# A nanobody against an ANTAR domain-containing protein

The target is an ANTAR domain-containing protein from *Paraglaciecola* sp.; the sequence used here may represent a single domain.

Target sequence: MKKITNELELALQAIAEQKTINRAKLLLMQQLNYNESQAHRALQKQAMDQKVSLAEMSGLVIKASGSK

Starting nanobody: QVQLQESGGGLVQAGGSLRLSCAASGRSISDLTMGWFRQAPGKEREFVTAINWFDGSTNYADSVKGRFTISRDNAKNTAYLQMNSLKPEDTAVYYCAGDDPDGRPTTQGYQYWGQGTQVTVSS

Structure prediction before any mutation:
């Protein structure tokens, strides 16, 4: 039960992180007129430069946009 | 830090061509997404085209596809907008813009902007 519960929590976190990443990509596409591939690459570059995960960087992008 | 200066605007007859230049300083344009925007009187600024920092891939607004071409010359640190088959509807102030992928996250559009150059297309 503990192992299954832990695996479920990790899967739910991964789903939430992917939603955050997708939202950040959409914002970059809208704000910079990037296509999806260009937005994804920009997030990867920014995450590498700031030494954070892609999900963390995506959260920072969303916060900077003033989204609630 | 990054400065952009447009040139090449002017008066041109419909059907004509014009080439705009955007000279950059403070940073290599090979590290930036370079874009062109335009603003006609009484209208909001609109996207025209961009060339991506990573792979040089391009995006164009539907209204200019097939007529306009963005390019860059990294040795001259200059981006270009070739405008062919110009229409009176293309009359606007044209702005060069740059986005730095190494900078802070941006969600308010491009970080760097030129002062603009007037393009007037007469019928």
């Amino acid at each position: 039960m503990k192992k299954i519960t832990n695996e479920l929590e990790l899967a739910l976190q991964a789903i939430a992180e992917q939603k955050t990443i997708n939202r950040a990509k959409l914002l970059l596409m809208q704000q910079l007129n990037y296509n999806e591939s260009q937005a994804h690459r920009a997030l990867q570059k920014q995450a590498m430069d700031q030494k954070v995960s892609l999900a963390e960087m995506s959260g920072l992008v969303i916060k900077a946009s003033g989204s609630k | 830090q990054v400065q952009l200066q447009e040139s090449g605007g002017g008066l041109v007859q419909a059907g004509g061509s014009l080439r705009l230049s955007c000279a950059a300083s403070g940073r290599s344009i090979s590290d930036l997404t370079m874009g062109w925007f335009r603003q006609a009187p009484g209208k909001e600024r609109e996207f025209v085209t961009a060339i991506n920092w990573f792979d040089g891939s391009t995006n164009y607004a539907d209204s200019v596809k097939g007529r306009f071409t963005i390019s860059r010359d990294n040795a001259k640190n200059t981006a270009y907008l070739q405008m062919n088959s110009l229409k009176p509807e293309d009359t606007a102030v044209y702005y060069c813009a740059g986005d730095d992928p190494d900078g802070r996250p941006t969600t308010q559009g491009y970080q760097y902007w030129g002062q603009g150059t007037q393009v007037t297309v007469s019928s």

The site centres on a short target loop, Asn33 to Asn35, and its flanking helices. One helix presents Gln31 and Leu32, the other Gln38, Arg41, Ala42, Lys45 and Gln46, with Ala64 and Ser65 lying nearby. All structures here are predicted, and every verdict on binding is computed from them rather than measured.

Each round makes one or more replacements in the parent, the best design so far.

## Round 1: Y110F

Tyr110, in the binder's CDR3, rests against target Leu32 and hydrogen-bonds to its backbone. With phenylalanine here, the variant is predicted to bind far worse than the parent and has no reliable placement on the target. Only the hydroxyl is removed, which suggests that its hydrogen bond is an important anchor.

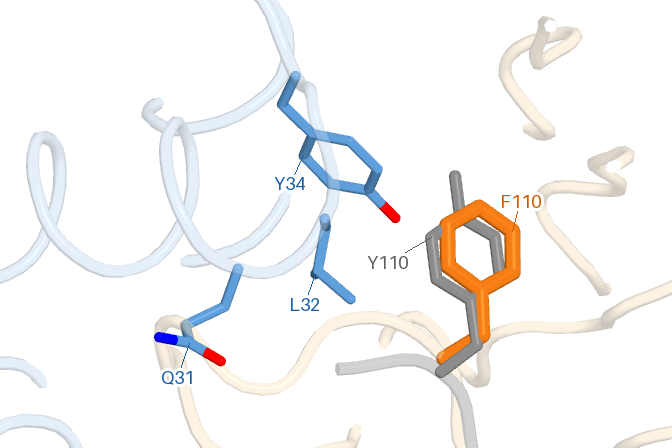
Y110F overlaid on the parent's pose, with the old side chain gray, the new one orange, and target Gln31, Leu32 and Tyr34 blue. Only one of the repeated predictions is pictured each time, with dashes for its possible hydrogen bonds; the text follows the consensus of the predictions, so the two can differ.

## Round 2: P105F

Phenylalanine replaces CDR3 Pro105, which lies against target Met57 and Val61. Predicted binding is essentially unchanged, and the parent stays. The new ring meets Met57 and Leu60, apparently trading one hydrophobic contact for another of similar worth.

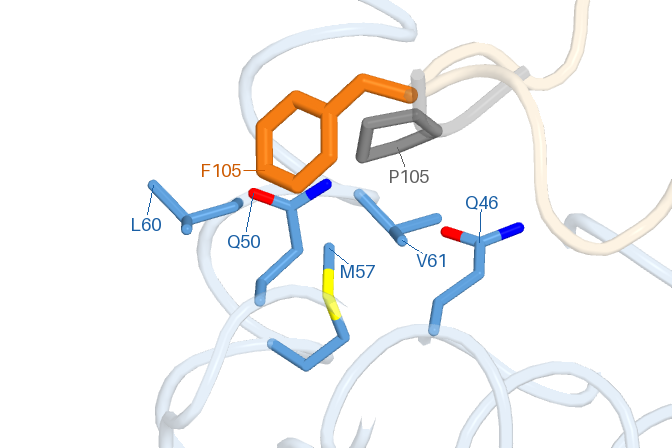
P105F among target Gln46, Gln50, Met57, Leu60 and Val61.

## Round 3: F54D, T107S, G109L

In CDR2, Phe54 leans on target Arg41. In CDR3, Thr107 makes a backbone hydrogen bond to target Gln31 and contacts Val61, Ala64 and Ser65, while Gly109 grazes target Gln31 and Leu32. Replacing all three gives far worse predicted binding. No dependable complex emerges; losing the aromatic ring may contribute, but the effects cannot be separated.

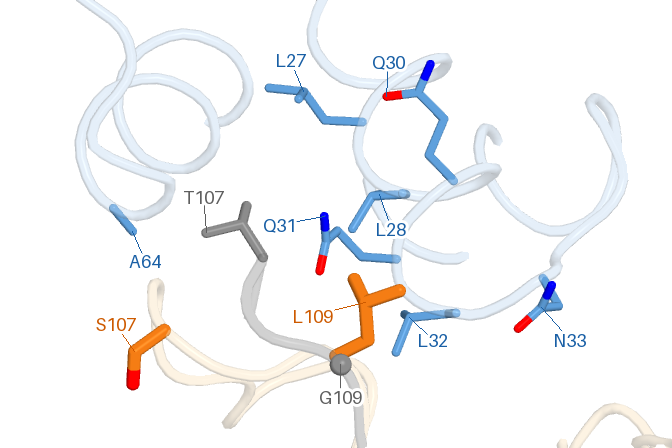
T107S and G109L on the parent's pose, near target Gln31, Leu32 and Ala64.

## Round 4: N59L

Asn59 of CDR2 hydrogen-bonds to target Gln38 and to the backbone of target Asn33. The leucine variant is predicted to bind far worse, and its position is uncertain. Leucine is close to asparagine in size but can make neither bond, so the polar amide is probably what matters.

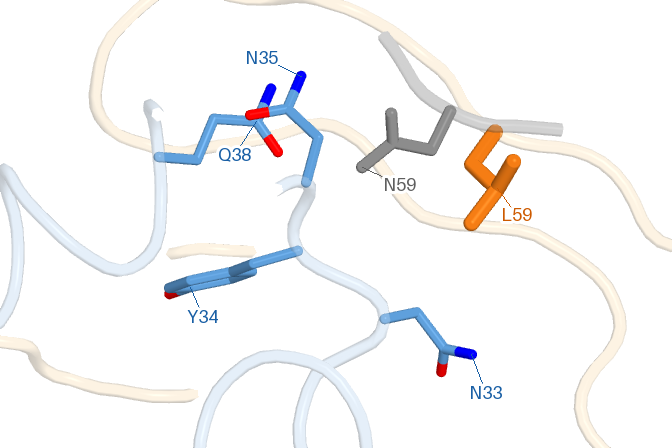
N59L beside target Asn33, Tyr34, Asn35 and Gln38.

## Round 5: N59R, G109S, Y110R

Arginines replace binder Asn59 and Tyr110, which bond to the target backbone at Asn33 and Leu32, and serine replaces the lightly engaged Gly109. The prediction is for far worse binding, with no trustworthy arrangement of the chains. Long, flexible arginines may be unable to reproduce those bonds, although no replacement is isolated.

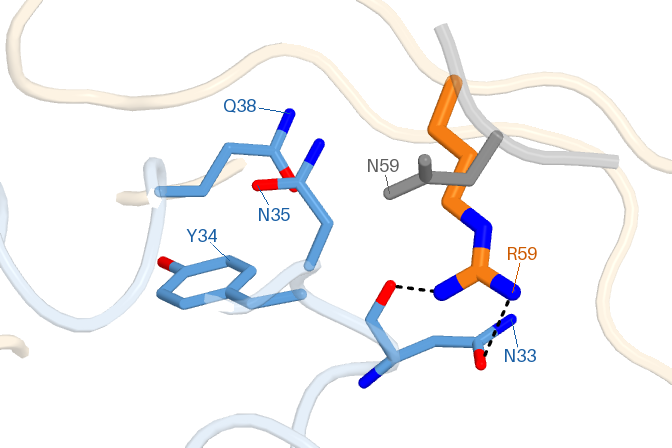
N59R with target Asn33, Tyr34, Asn35 and Gln38.

## Round 6: F54Y, P101V, G109L

Binder Phe54 contacts target Arg41, CDR3 Pro101 skims target Lys45, Gln46 and Asp49, and binder Gly109 skims Gln31 and Leu32. The triple variant is predicted to bind far worse and cannot be placed with confidence. It shares G109L with round 3, so crowding there is possible but unproven.

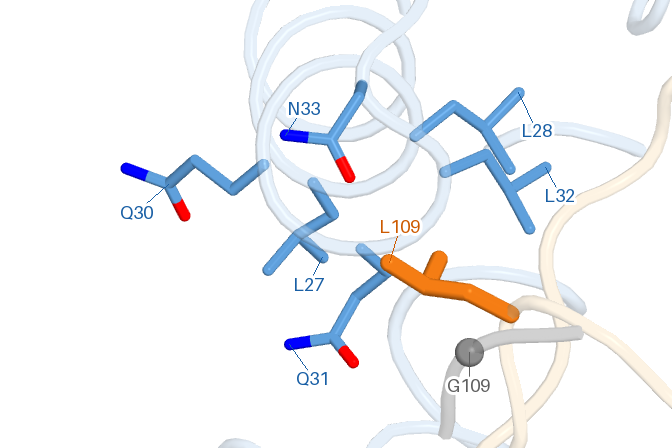
G109L on the parent's pose, near target Leu28, Gln31 and Leu32.

## Round 7: T33A

Thr33 of CDR1 both nestles against target Tyr34 and hydrogen-bonds to it. Trimmed to alanine, the nanobody is predicted to bind far worse, with no settled pose. Threonine's hydroxyl and methyl probably suit a tyrosine, which is itself part polar and part hydrophobic.

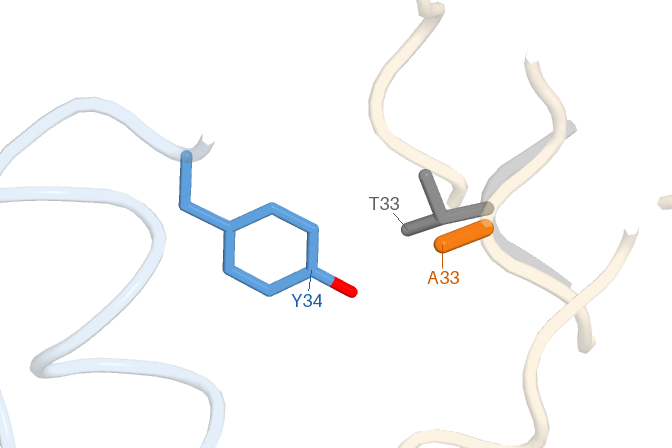
T33A on the parent's pose, beside target Tyr34.

## Round 8: S57F

Phenylalanine replaces CDR2 Ser57, a hydrogen-bond partner of target Gln38. This variant is predicted to bind worse, and its contacts cannot be assigned reliably. The lost hydroxyl, the added bulk or both may be responsible.

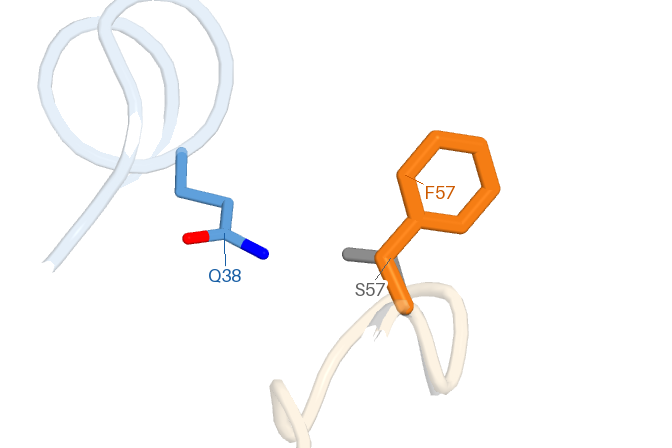
S57F on the parent's pose, beside target Gln38.

## Round 9: P105V

Binder Pro105, in contact with target Met57 and Val61, becomes valine. The variant is predicted to bind better and becomes the parent.

Val105 only brushes target Ala64, so its own contacts do not explain the gain. Removing proline's backbone constraint may let CDR3 settle differently, though phenylalanine removes it too, without benefit. In the new parent, the backbone hydrogen bond to target Gln31 comes from Gly109 instead of Thr107.

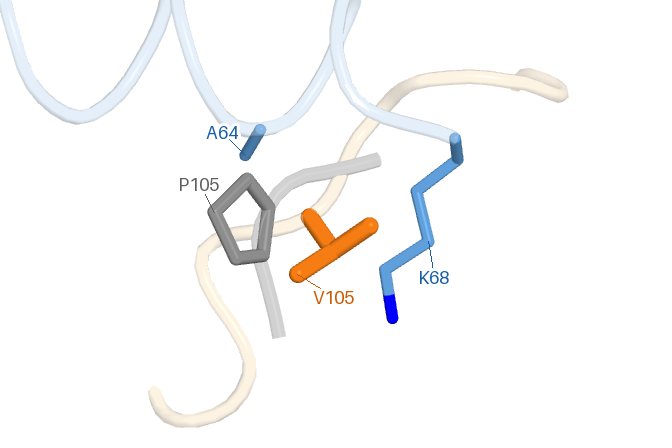
P105V with the old binder laid onto the new pose, near target Ala64 and Lys68.

## Round 10: T107D

Binder Thr107 now rests against target Ser65. With aspartate in its place, the design is predicted to bind worse, and the parent is kept. Asp107 finds no lasting partner, although binder Pro101 gains contact with target Lys45. A carboxylate with no charge to pair with may simply favor solvent.

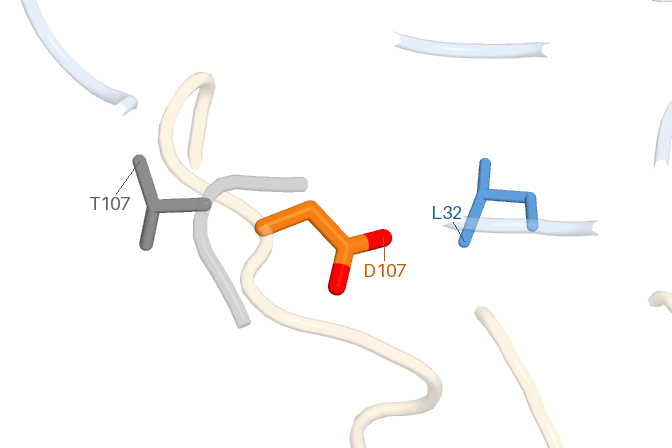
T107D with the old binder laid onto the new pose, near target Leu32.

## Round 11: N59L, V105M, Q108K

Binder Asn59 bonds to target Asn33 and Gln38, while Val105 and Gln108 of CDR3 make glancing contact with Ala64 and Gln31, respectively. Together, the replacements are predicted to make binding far worse.

Leu59 lies against target Asn33, Met105 reaches Gln46 and Val61, and Lys108 meets Gly66; binder Thr107 also picks up Leu27 and Gln31. The added packing apparently cannot repay the lost hydrogen bonds of Asn59, a reading consistent with round 4.

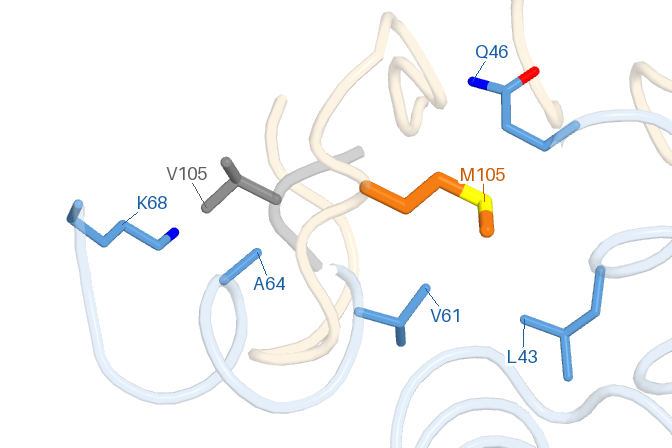
V105M among target Leu43, Gln46, Val61 and Ala64.

## Round 12: T33I, D99Q, G109N

Binder Thr33 bonds to target Tyr34, CDR3 Asp99 sits against target Leu32, and the Gly109 backbone bonds to target Gln31. The variant is predicted to bind far worse and yields no credible complex. Isoleucine, like alanine in round 7, lacks the hydroxyl of Thr33, which could be enough to account for this.

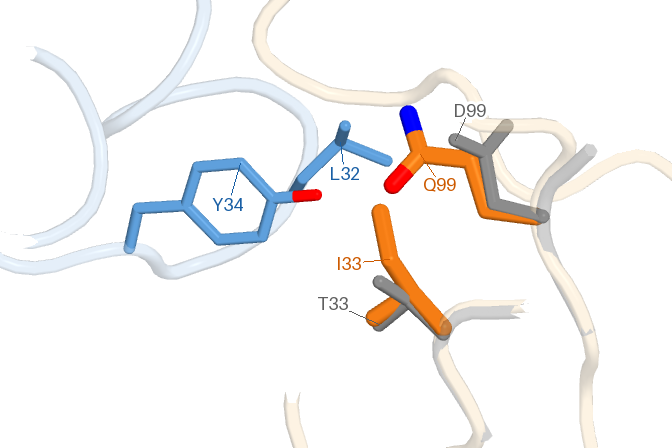
T33I and D99Q on the parent's pose, with target Leu32 and Tyr34.

## Round 13: S57A, G109R, Y110R

Each original residue makes a hydrogen bond: binder Ser57 to target Gln38, Gly109 to Gln31, and Tyr110 to Leu32. Far worse binding is predicted, and the pose is unresolved. Losing Tyr110 is a likely contributor, given round 1, but the other replacements may add to the cost.

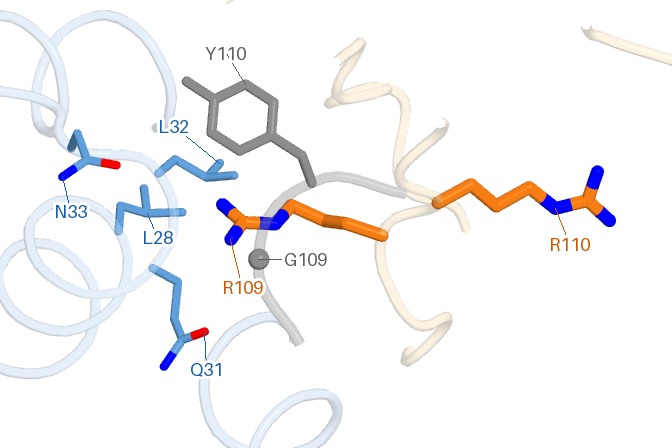
G109R and Y110R on the parent's pose, near target Gln31, Leu32 and Asn33.

## Round 14: V105I, T106L, Y110L

In CDR3, Val105 lightly meets target Ala64, while Thr106 and Tyr110 both contact target Leu32. This more aliphatic loop is predicted to bind far worse, with no well-defined placement. Leucine, like phenylalanine, cannot supply the tyrosine's bond to the target backbone, which again offers a plausible cause.

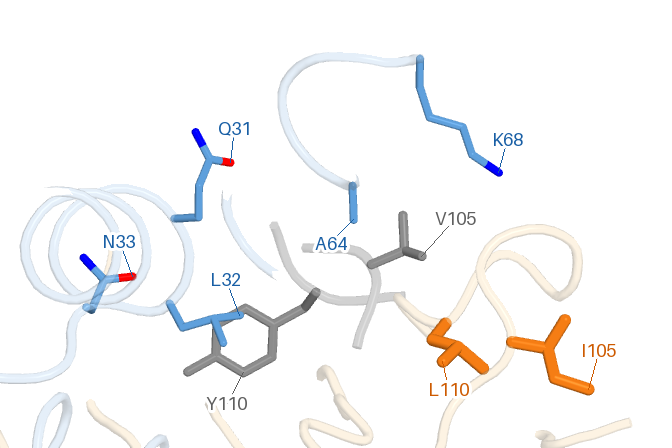
Y110L and V105I on the parent's pose, with target Gln31, Leu32, Ala64 and Lys68.

## Round 15: N52T, T106P, G109T

In the parent, CDR2 Asn52 contacts target Tyr34, Thr106 contacts target Leu32, and the Gly109 backbone bonds to target Gln31. The variant is predicted to bind far better, and all three replacements pass into a new parent.

Thr52 fits against both Tyr34 and Gln38, whereas Pro106 and Thr109 only graze Gln31, which bonds once more to the Thr107 backbone. Branched threonine may fill the space at CDR2 more snugly, and proline may stiffen CDR3, but no single replacement can be credited.

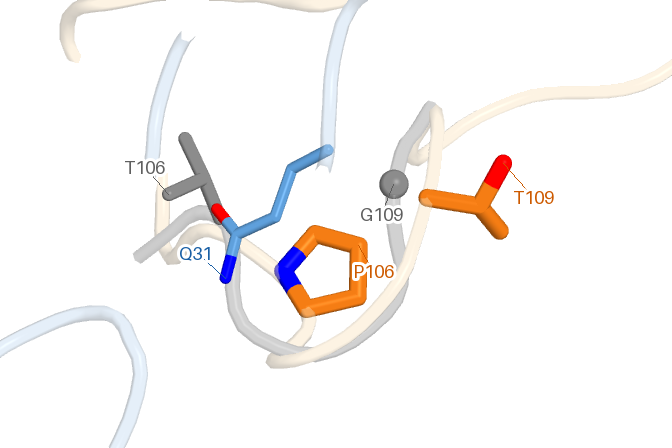
T106P and G109T with the old binder laid onto the new pose, beside target Gln31.

## Round 16: F54W

Binder Phe54 now lies across target Tyr34, Gln38, Arg41, Ala42 and Lys45. With tryptophan here, the nanobody is predicted to bind far worse, so the parent stands. Trp54 keeps these neighbours except Lys45. The larger ring may fit poorly against the helix, though that lost contact hardly explains so large a drop.

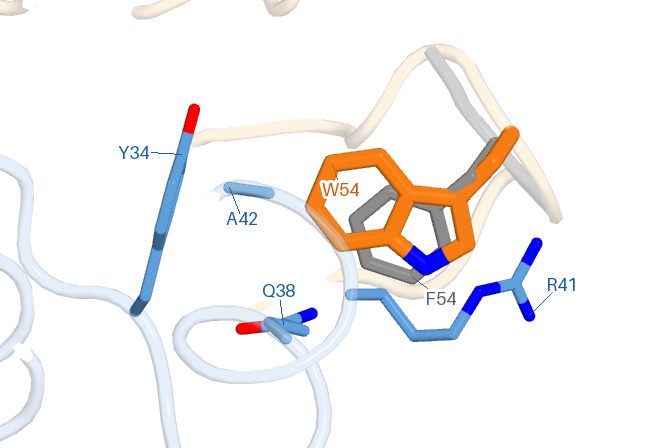
F54W with the old binder laid onto the new pose, among target Tyr34, Gln38, Arg41 and Ala42.

## What the predictions favor

The best design, from round 15, carries N52T, P105V, T106P and G109T. Its interface is modelled with confidence, and it is predicted to bind far better than the starting nanobody.

Final sequence: QVQLQESGGGLVQAGGSLRLSCAASGRSISDLTMGWFRQAPGKEREFVTAITWFDGSTNYADSVKGRFTISRDNAKNTAYLQMNSLKPEDTAVYYCAGDDPDGRVPTQTYQYWGQGTQVTVSS

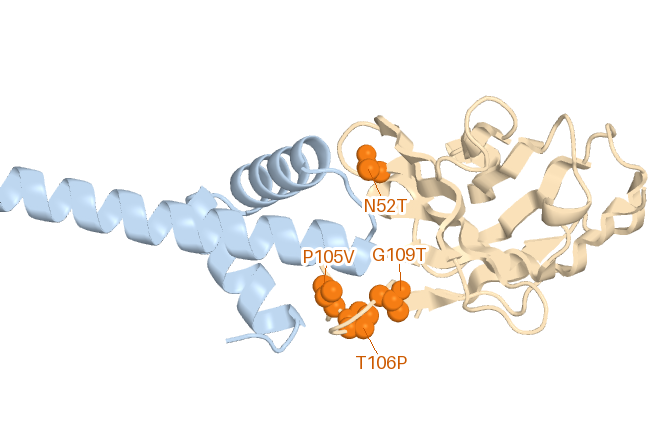
The final complex, with the target pale blue, the binder pale orange and the side chains that differ from the start as orange spheres.

The predictions favor well-placed hydrogen bonds around the target's loop. These call for tyrosine at binder position 110 for the Leu32 backbone, asparagine at 59 for the Asn33 backbone, threonine at 33 for Tyr34, and probably a small polar residue at 57 for Gln38.

Along the adjoining helix, phenylalanine is favored over tryptophan at binder position 54. In the final model, neighbouring Trp53 covers target Lys45 and Gln46, and binder Asp55 forms a salt bridge with Arg41, although neither is varied here. Valine is favored at 105, while Thr52, Pro106 and Thr109 are supported only as a set.

The predictions argue against aspartate at 107, a bulky ring at 57 and, above all, exchanging the polar anchors at binder positions 33, 59 and 110 for purely hydrophobic side chains.